The target is a bacterial type II toxin-antitoxin system HicB family antitoxin.

Target sequence: MYDFSVMFQPAEEGGYDVFVPALPGCVTQGDSLEEAKRMAEDAIRLYCESLIASGEPIPQRSGEFVGHVRIAAEPA

Starting nanobody (numbered sequentially, like the target): QVQLVESGGGLVQAGGTLKLSCAASGSVSVSDTAAWYRQAPGKQRELVASINADGRLIYADSVKGRFTISKDNAENTLYLRMNSLKPEDTAVYYCKAYEEGEYYVNSYWGQGTQVTVSS

All structures and binding outcomes here were computed rather than measured.

The first variant changed the binder's isoleucine 58 to phenylalanine and serine 107 to aspartate, and the model's verdict was that the pair weakened the interaction. Ile58 in CDR2 had rested against the target's Leu46 and Tyr47, while Ser107 in CDR3 had hydrogen bonded to the target's Asp17. The variant could not be placed reliably. An aspartate facing another aspartate could repel it, and the larger ring could crowd the helix, but neither change was tested alone.

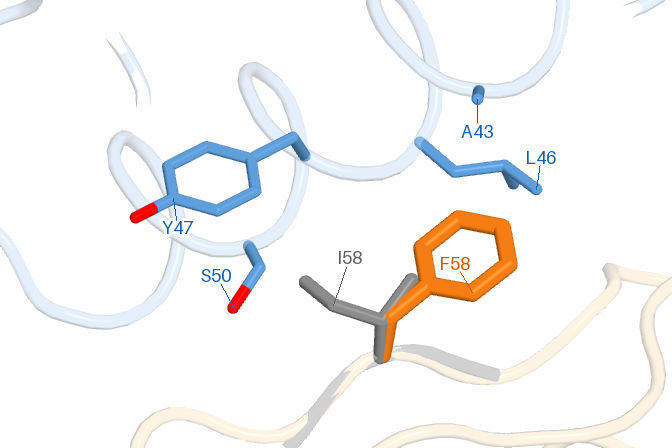
Isoleucine 58 to phenylalanine, laid onto the earlier pose near the target's Leu46 and Tyr47, with the old side chain gray, the new one orange and target residues blue. These views use one predicted model apiece and draw its polar contacts as dashes; the text goes by what most predictions agree on, which may be fewer bonds.

Relative to the starting design, still the current lead, tyrosine 104 to phenylalanine with serine 107 to phenylalanine seemed to disfavor the modelled complex. Tyr104 in CDR3 had only grazed the target's Gln9 and Phe19. No dependable binding mode emerged, but phenylalanine at 107 cannot supply serine's hydrogen bond to the target's Asp17, making it a plausible suspect.

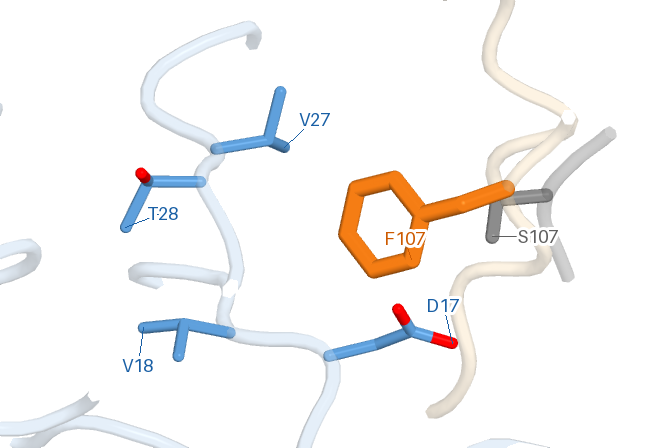
Serine 107 to phenylalanine, with the target's Asp17, Val18, Val27 and Thr28.

The variant with serine 50 to glutamine and tyrosine 59 to leucine, set against the current lead, was a weaker predicted binder. Both CDR2 residues had made only slight contact, the binder's Ser50 with the target's Gly25 and Tyr59 with the target's Leu46. The new complex was too uncertain to read, and such light contacts did not explain the loss.

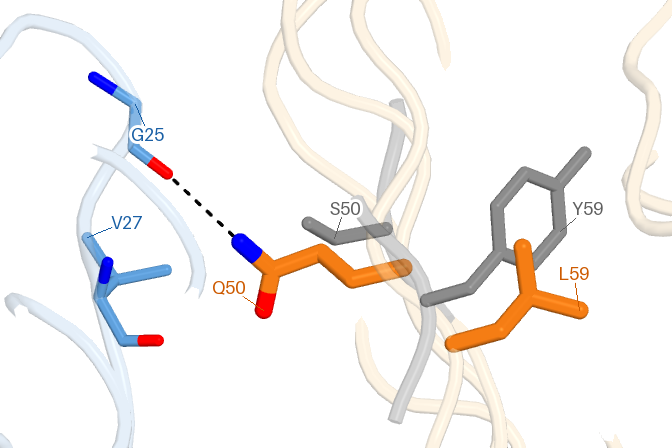
Serine 50 to glutamine and tyrosine 59 to leucine, with the target's Gly25 and Val27.

The leucine 57 to aspartate variant was predicted to bind better, and it became the current lead. The backbone of this CDR2 residue had hydrogen bonded to the target's Ser50, whereas Asp57 only brushed it. Elsewhere, the binder's Trp109 lost its packing against the target's Gln29, and the binder's Asp61 came near the like-charged target Asp42. None of that accounts for a gain, though aspartate may simply suit an exposed position better than leucine.

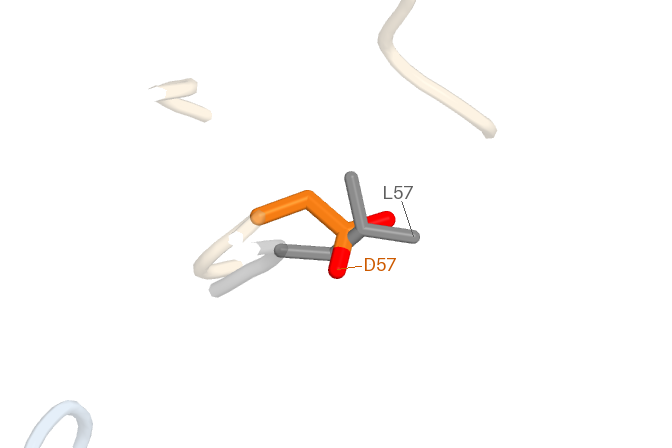
Leucine 57 to aspartate, with no target residue close enough to draw.

Tyrosine 98 to valine weakened predicted affinity and was dropped. The CDR3 tyrosine had lain against the target's Val27, a hydrophobic strand residue, and with valine the model found no convincing arrangement. The shorter side chain presumably could not cover that surface as the tyrosine had.

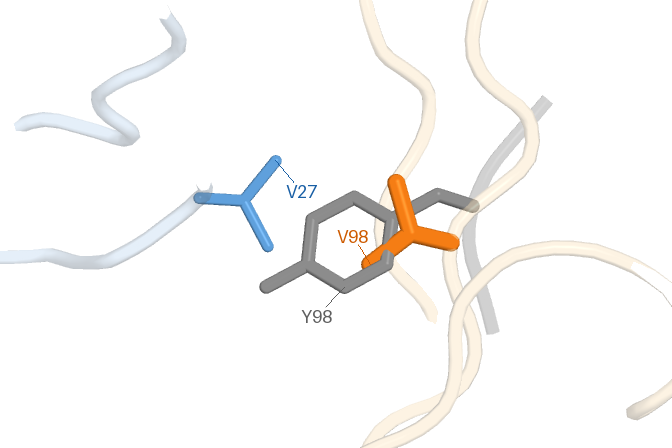
Tyrosine 98 to valine, with the target's Val27.

With threonine 33 to glycine and aspartate 57 to asparagine, computed binding went down versus the current lead. Thr33 in CDR1 had sat against the target's Gly25 and Val27, while Asp57 had hardly reached the target's Ser50. The variant's placement was unreliable. Glycine removes the side chain and loosens the backbone, which could explain the result, but the lost charge at 57 might also have mattered.

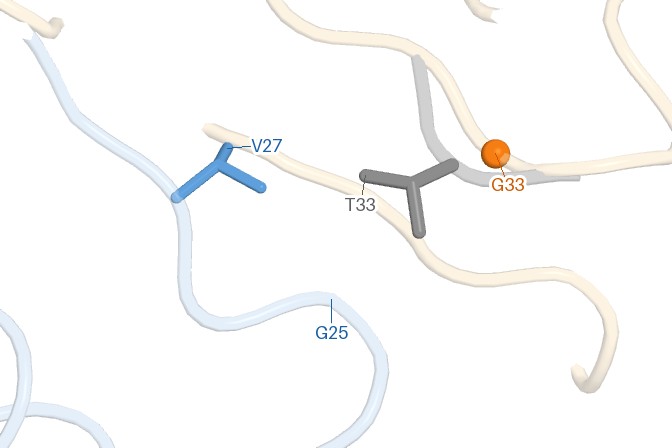
Threonine 33 to glycine, laid onto the earlier pose beside the target's Gly25 and Val27.

What the model said about arginine 56 to tryptophan was that it weakened the interaction. This CDR2 arginine had leaned on the target's Tyr47 and Leu51, hydrogen bonded to its Ser50 and formed a salt bridge with its Glu56. The tryptophan variant had no trustworthy pose. Tryptophan offers plenty of hydrophobic surface, but the site probably needs arginine's combination of a flexible stem and a charged, hydrogen-bonding tip.

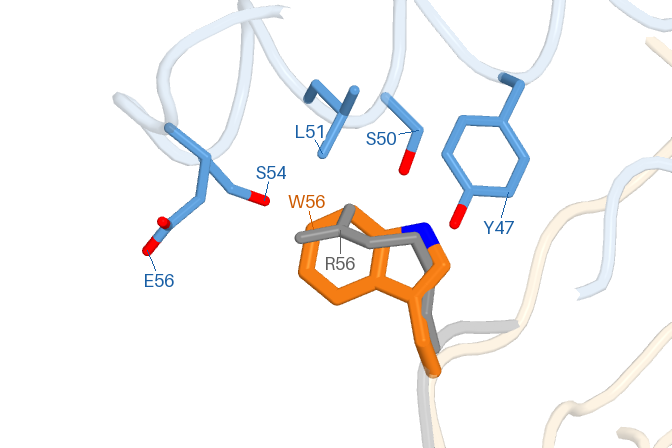
Arginine 56 to tryptophan, with the target's Tyr47, Ser50, Leu51, Ser54 and Glu56.

Relative to the current lead, glycine 101 to tyrosine appeared to favor the modelled complex, and it was carried forward alongside Asp57. Gly101 in CDR3 had made no consistent contact, and Tyr101 just skimmed the target's Phe19. That is little to explain an improvement, so replacing a flexible glycine may also have steadied the loop.

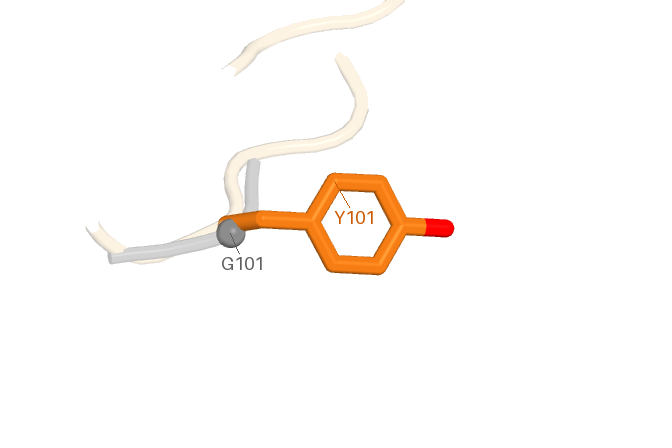
Glycine 101 to tyrosine, with no target residue near enough to be shown.

The variant carrying lysine 96 to tyrosine and valine 105 to histidine was a far weaker predicted binder than the current lead. In CDR3, Lys96 had formed a salt bridge with the target's Asp17, while Val105 had made a backbone hydrogen bond to the target's Gln9 and nestled against its Phe19. The model could not settle on a complex. Tyrosine lacks the charge and histidine is more polar than valine, so either could have been costly.

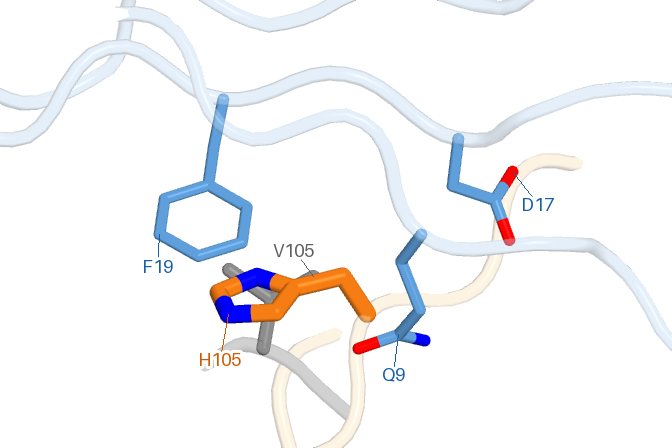
Valine 105 to histidine, with the target's Gln9, Asp17 and Phe19.

Arginine 56 to lysine with tyrosine 104 to leucine gave a variant expected to bind far worse than the current lead. By then Arg56 also hydrogen bonded to the target's Ser54 and to the backbone of its Ser50, and Tyr104 rested on the target's Gln9. No credible pose remained. Lysine keeps the charge but cannot spread hydrogen bonds as arginine does, a likely cost, although the second mutation clouded the comparison.

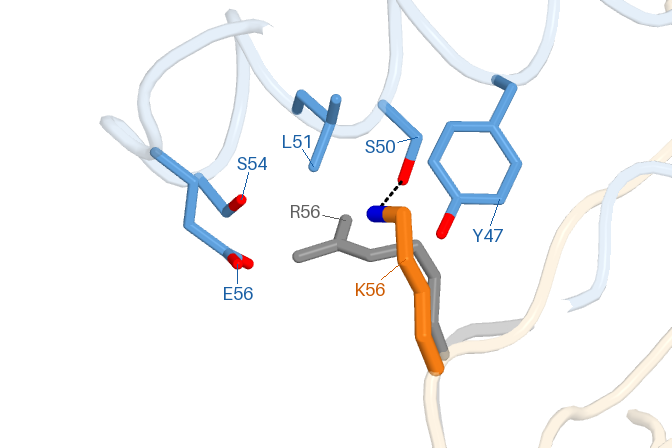
Arginine 56 to lysine, with the target's Tyr47, Ser50, Leu51, Ser54 and Glu56.

Serine 50 to leucine together with tyrosine 104 to glutamine sharply weakened predicted affinity. The binder's Ser50 had lightly touched the target's Gly25 and Val27, and Leu50 pressed against Val27. Gln104 only grazed the target's Gln9 and Phe19. Meanwhile the binder's Thr33 lost contact with the target's Val27, and the binder's Tyr103 with the target's Pro21. The leucine may have gained its contact by displacing a neighbor.

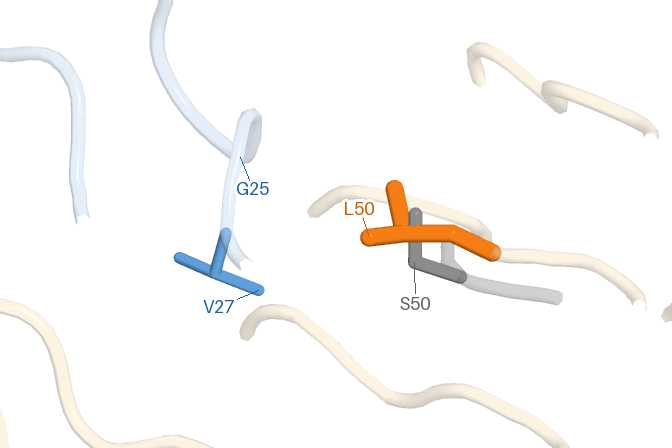
Serine 50 to leucine, with the target's Gly25 and Val27.

For tyrosine 98 to leucine, computed binding was down against the current lead. Leucine still lay against the target's Val27, as tyrosine had, so the contacts did not explain the drop. Hydrophobic contact alone was apparently not enough at this position.

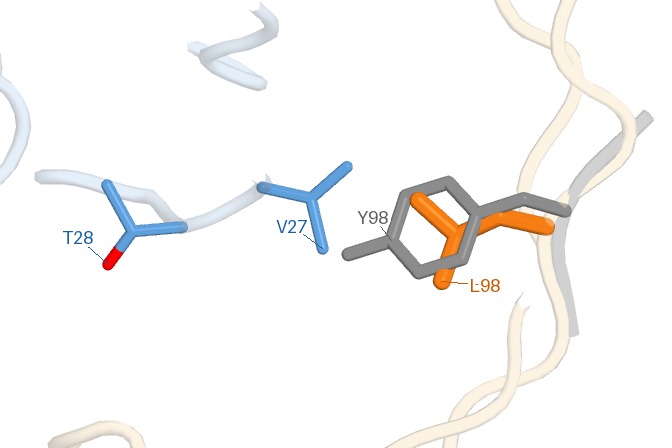
Tyrosine 98 to leucine, with the target's Val27 and Thr28.

The prediction for tyrosine 98 to phenylalanine was that it greatly weakened the interaction. The ring that had covered the target's Val27 was retained, yet the complex could no longer be modelled with confidence. Valine, leucine and phenylalanine all lack tyrosine's hydroxyl, which suggests that group mattered, although no hydrogen bond from it to the target was seen.

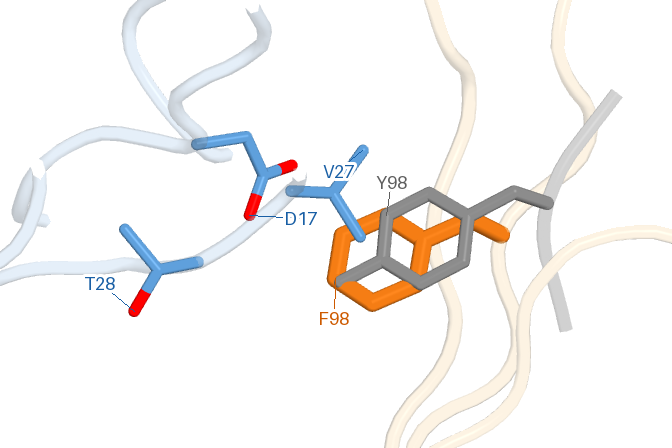
Tyrosine 98 to phenylalanine, with the target's Asp17, Val27 and Thr28.

Tyrosine 104 to serine seemed to leave the modelled complex about as favorable as before, and the current lead stayed. Packing against the target's Gln9 gave way to faint contact with its Gln9 and Phe19. The ring thus looked dispensable, which shifts suspicion toward the partner mutations in the earlier variants at 104, without clearing the substitutions tried there.

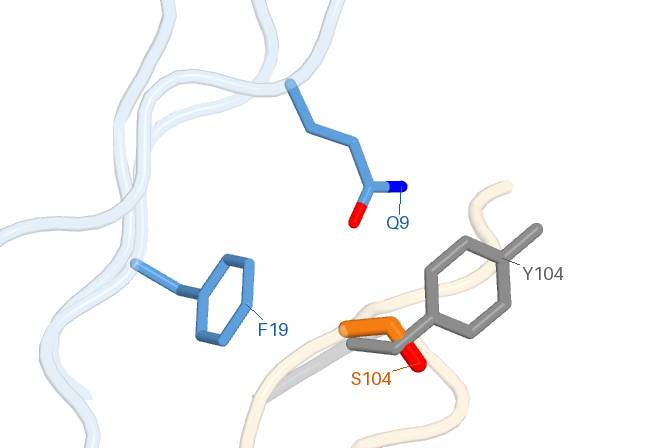
Tyrosine 104 to serine, with the target's Gln9 and Phe19.

The threonine 33 to valine variant was a roughly equivalent binder in the prediction and was not kept. Valine sat against the target's Gly25 and Val27 just as threonine had, and the binder's framework Tyr37 picked up contact with the target's Thr28. The two side chains are nearly the same shape, so shape probably counted for more here than the hydroxyl.

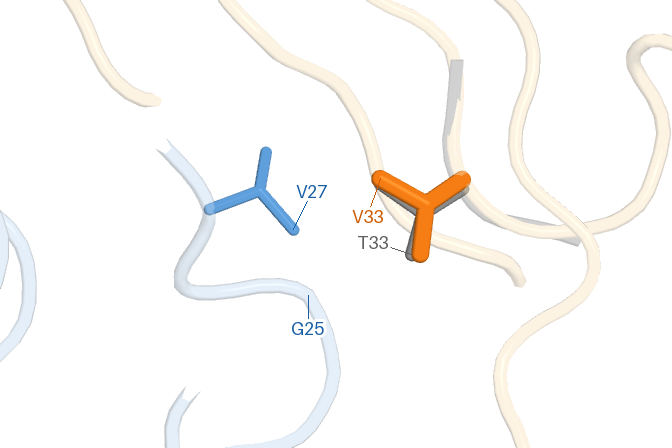
Threonine 33 to valine, with the target's Gly25 and Val27.

The lysine 96 to leucine variant was predicted to be a far worse binder than the current lead. Leucine cannot form lysine's salt bridge with the target's Asp17, and no reliable pose was found. This time the position changed alone, supporting the idea that the aspartate needs a positive partner.

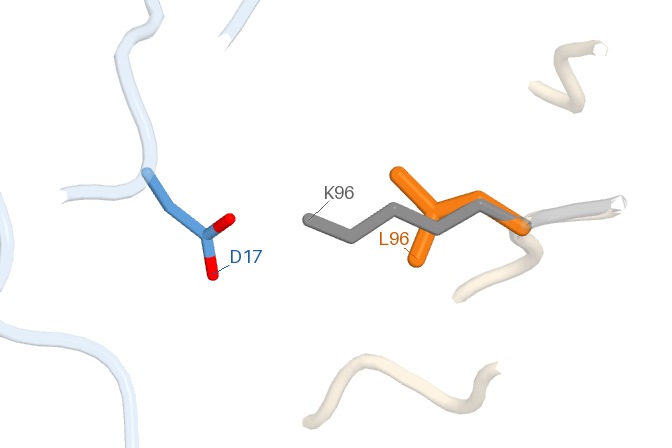
Lysine 96 to leucine, laid onto the earlier pose next to the target's Asp17.

Serine 50 to threonine with isoleucine 58 to valine greatly improved predicted affinity, and this variant became the current lead. Thr50 made the same glancing contact with the target's Gly25 and Val27, and Val58 still rested on the target's Leu46 and Tyr47. The unchanged contacts did not explain the gain. Adding a methyl group at one site and removing one at the other may have refined the fit, but neither mutation can be credited separately.

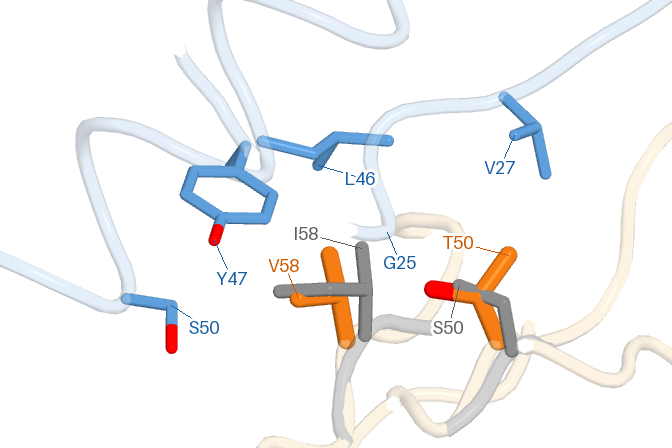
Serine 50 to threonine and isoleucine 58 to valine, with the target's Gly25, Val27, Leu46, Tyr47 and Ser50.

With asparagine 52 to isoleucine and lysine 96 to serine, computed binding fell far below the current lead. Asn52 in CDR2 had hydrogen bonded to the backbone of the target's Pro24, whereas Ile52 lay against the target's Gly25. Ser96 had no stable contact to replace the salt bridge with the target's Asp17. The binder's Thr33 and Tyr37 gained hydrogen bonds to the target's Gly25 backbone and Thr28, respectively, while the binder's Arg56 lost its bond to the target's Ser50 backbone. The new contacts apparently could not compensate, consistent with the other replacements of Lys96.

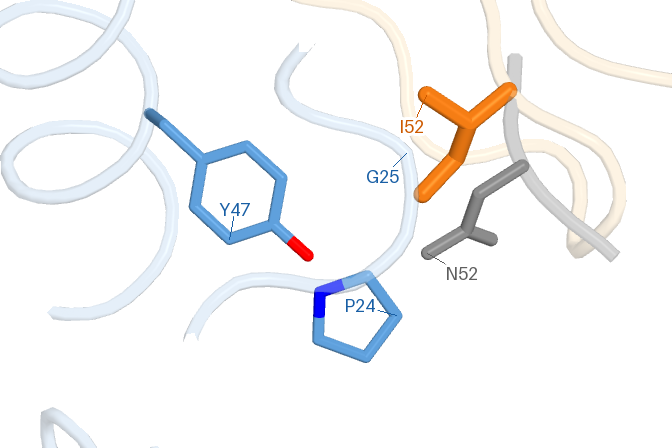
Asparagine 52 to isoleucine, with the target's Pro24, Gly25 and Tyr47.

The best design overall carried serine 50 to threonine, leucine 57 to aspartate, isoleucine 58 to valine and glycine 101 to tyrosine. It was predicted to bind far better than the start, with moderate confidence in the modelled interface.

Final sequence: QVQLVESGGGLVQAGGTLKLSCAASGSVSVSDTAAWYRQAPGKQRELVATINADGRDVYADSVKGRFTISKDNAENTLYLRMNSLKPEDTAVYYCKAYEEYEYYVNSYWGQGTQVTVSS

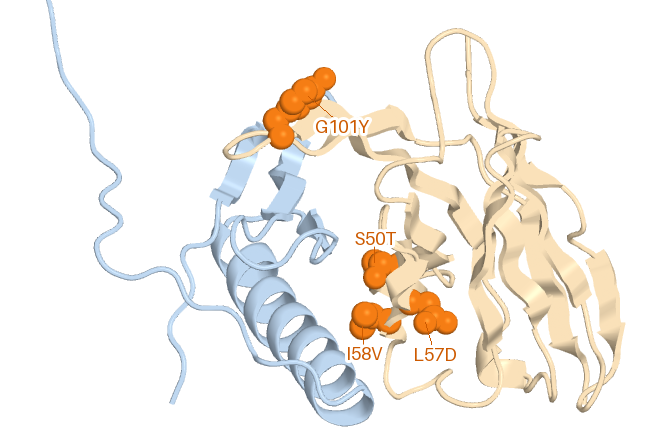
The whole final complex, with the target pale blue, the binder pale orange and the side chains that differ from the start as orange spheres.

For this target, the predictions favor keeping three binder residues in particular: Lys96 as the positive partner for the target's Asp17, Tyr98 over its Val27, and Arg56 spanning its Tyr47, Ser50, Leu51, Ser54 and Glu56. Evidence from paired mutations also supports a small hydrogen-bond donor at binder position 107 near the target's Asp17, a hydrophobic residue at 105 by its Phe19, and asparagine at 52 by its Pro24 backbone.

Around those anchors, the predictions favor compact, branched side chains on the binder: threonine or valine at 33, and threonine at 50 together with valine at 58. Aspartate at 57 and tyrosine at 101 helped for less obvious reasons, and 104 tolerated serine. They argue against neutralizing Lys96, replacing Arg56 or swapping Tyr98 for a purely hydrophobic residue, and more tentatively against adding bulk at 50, 58 or 107.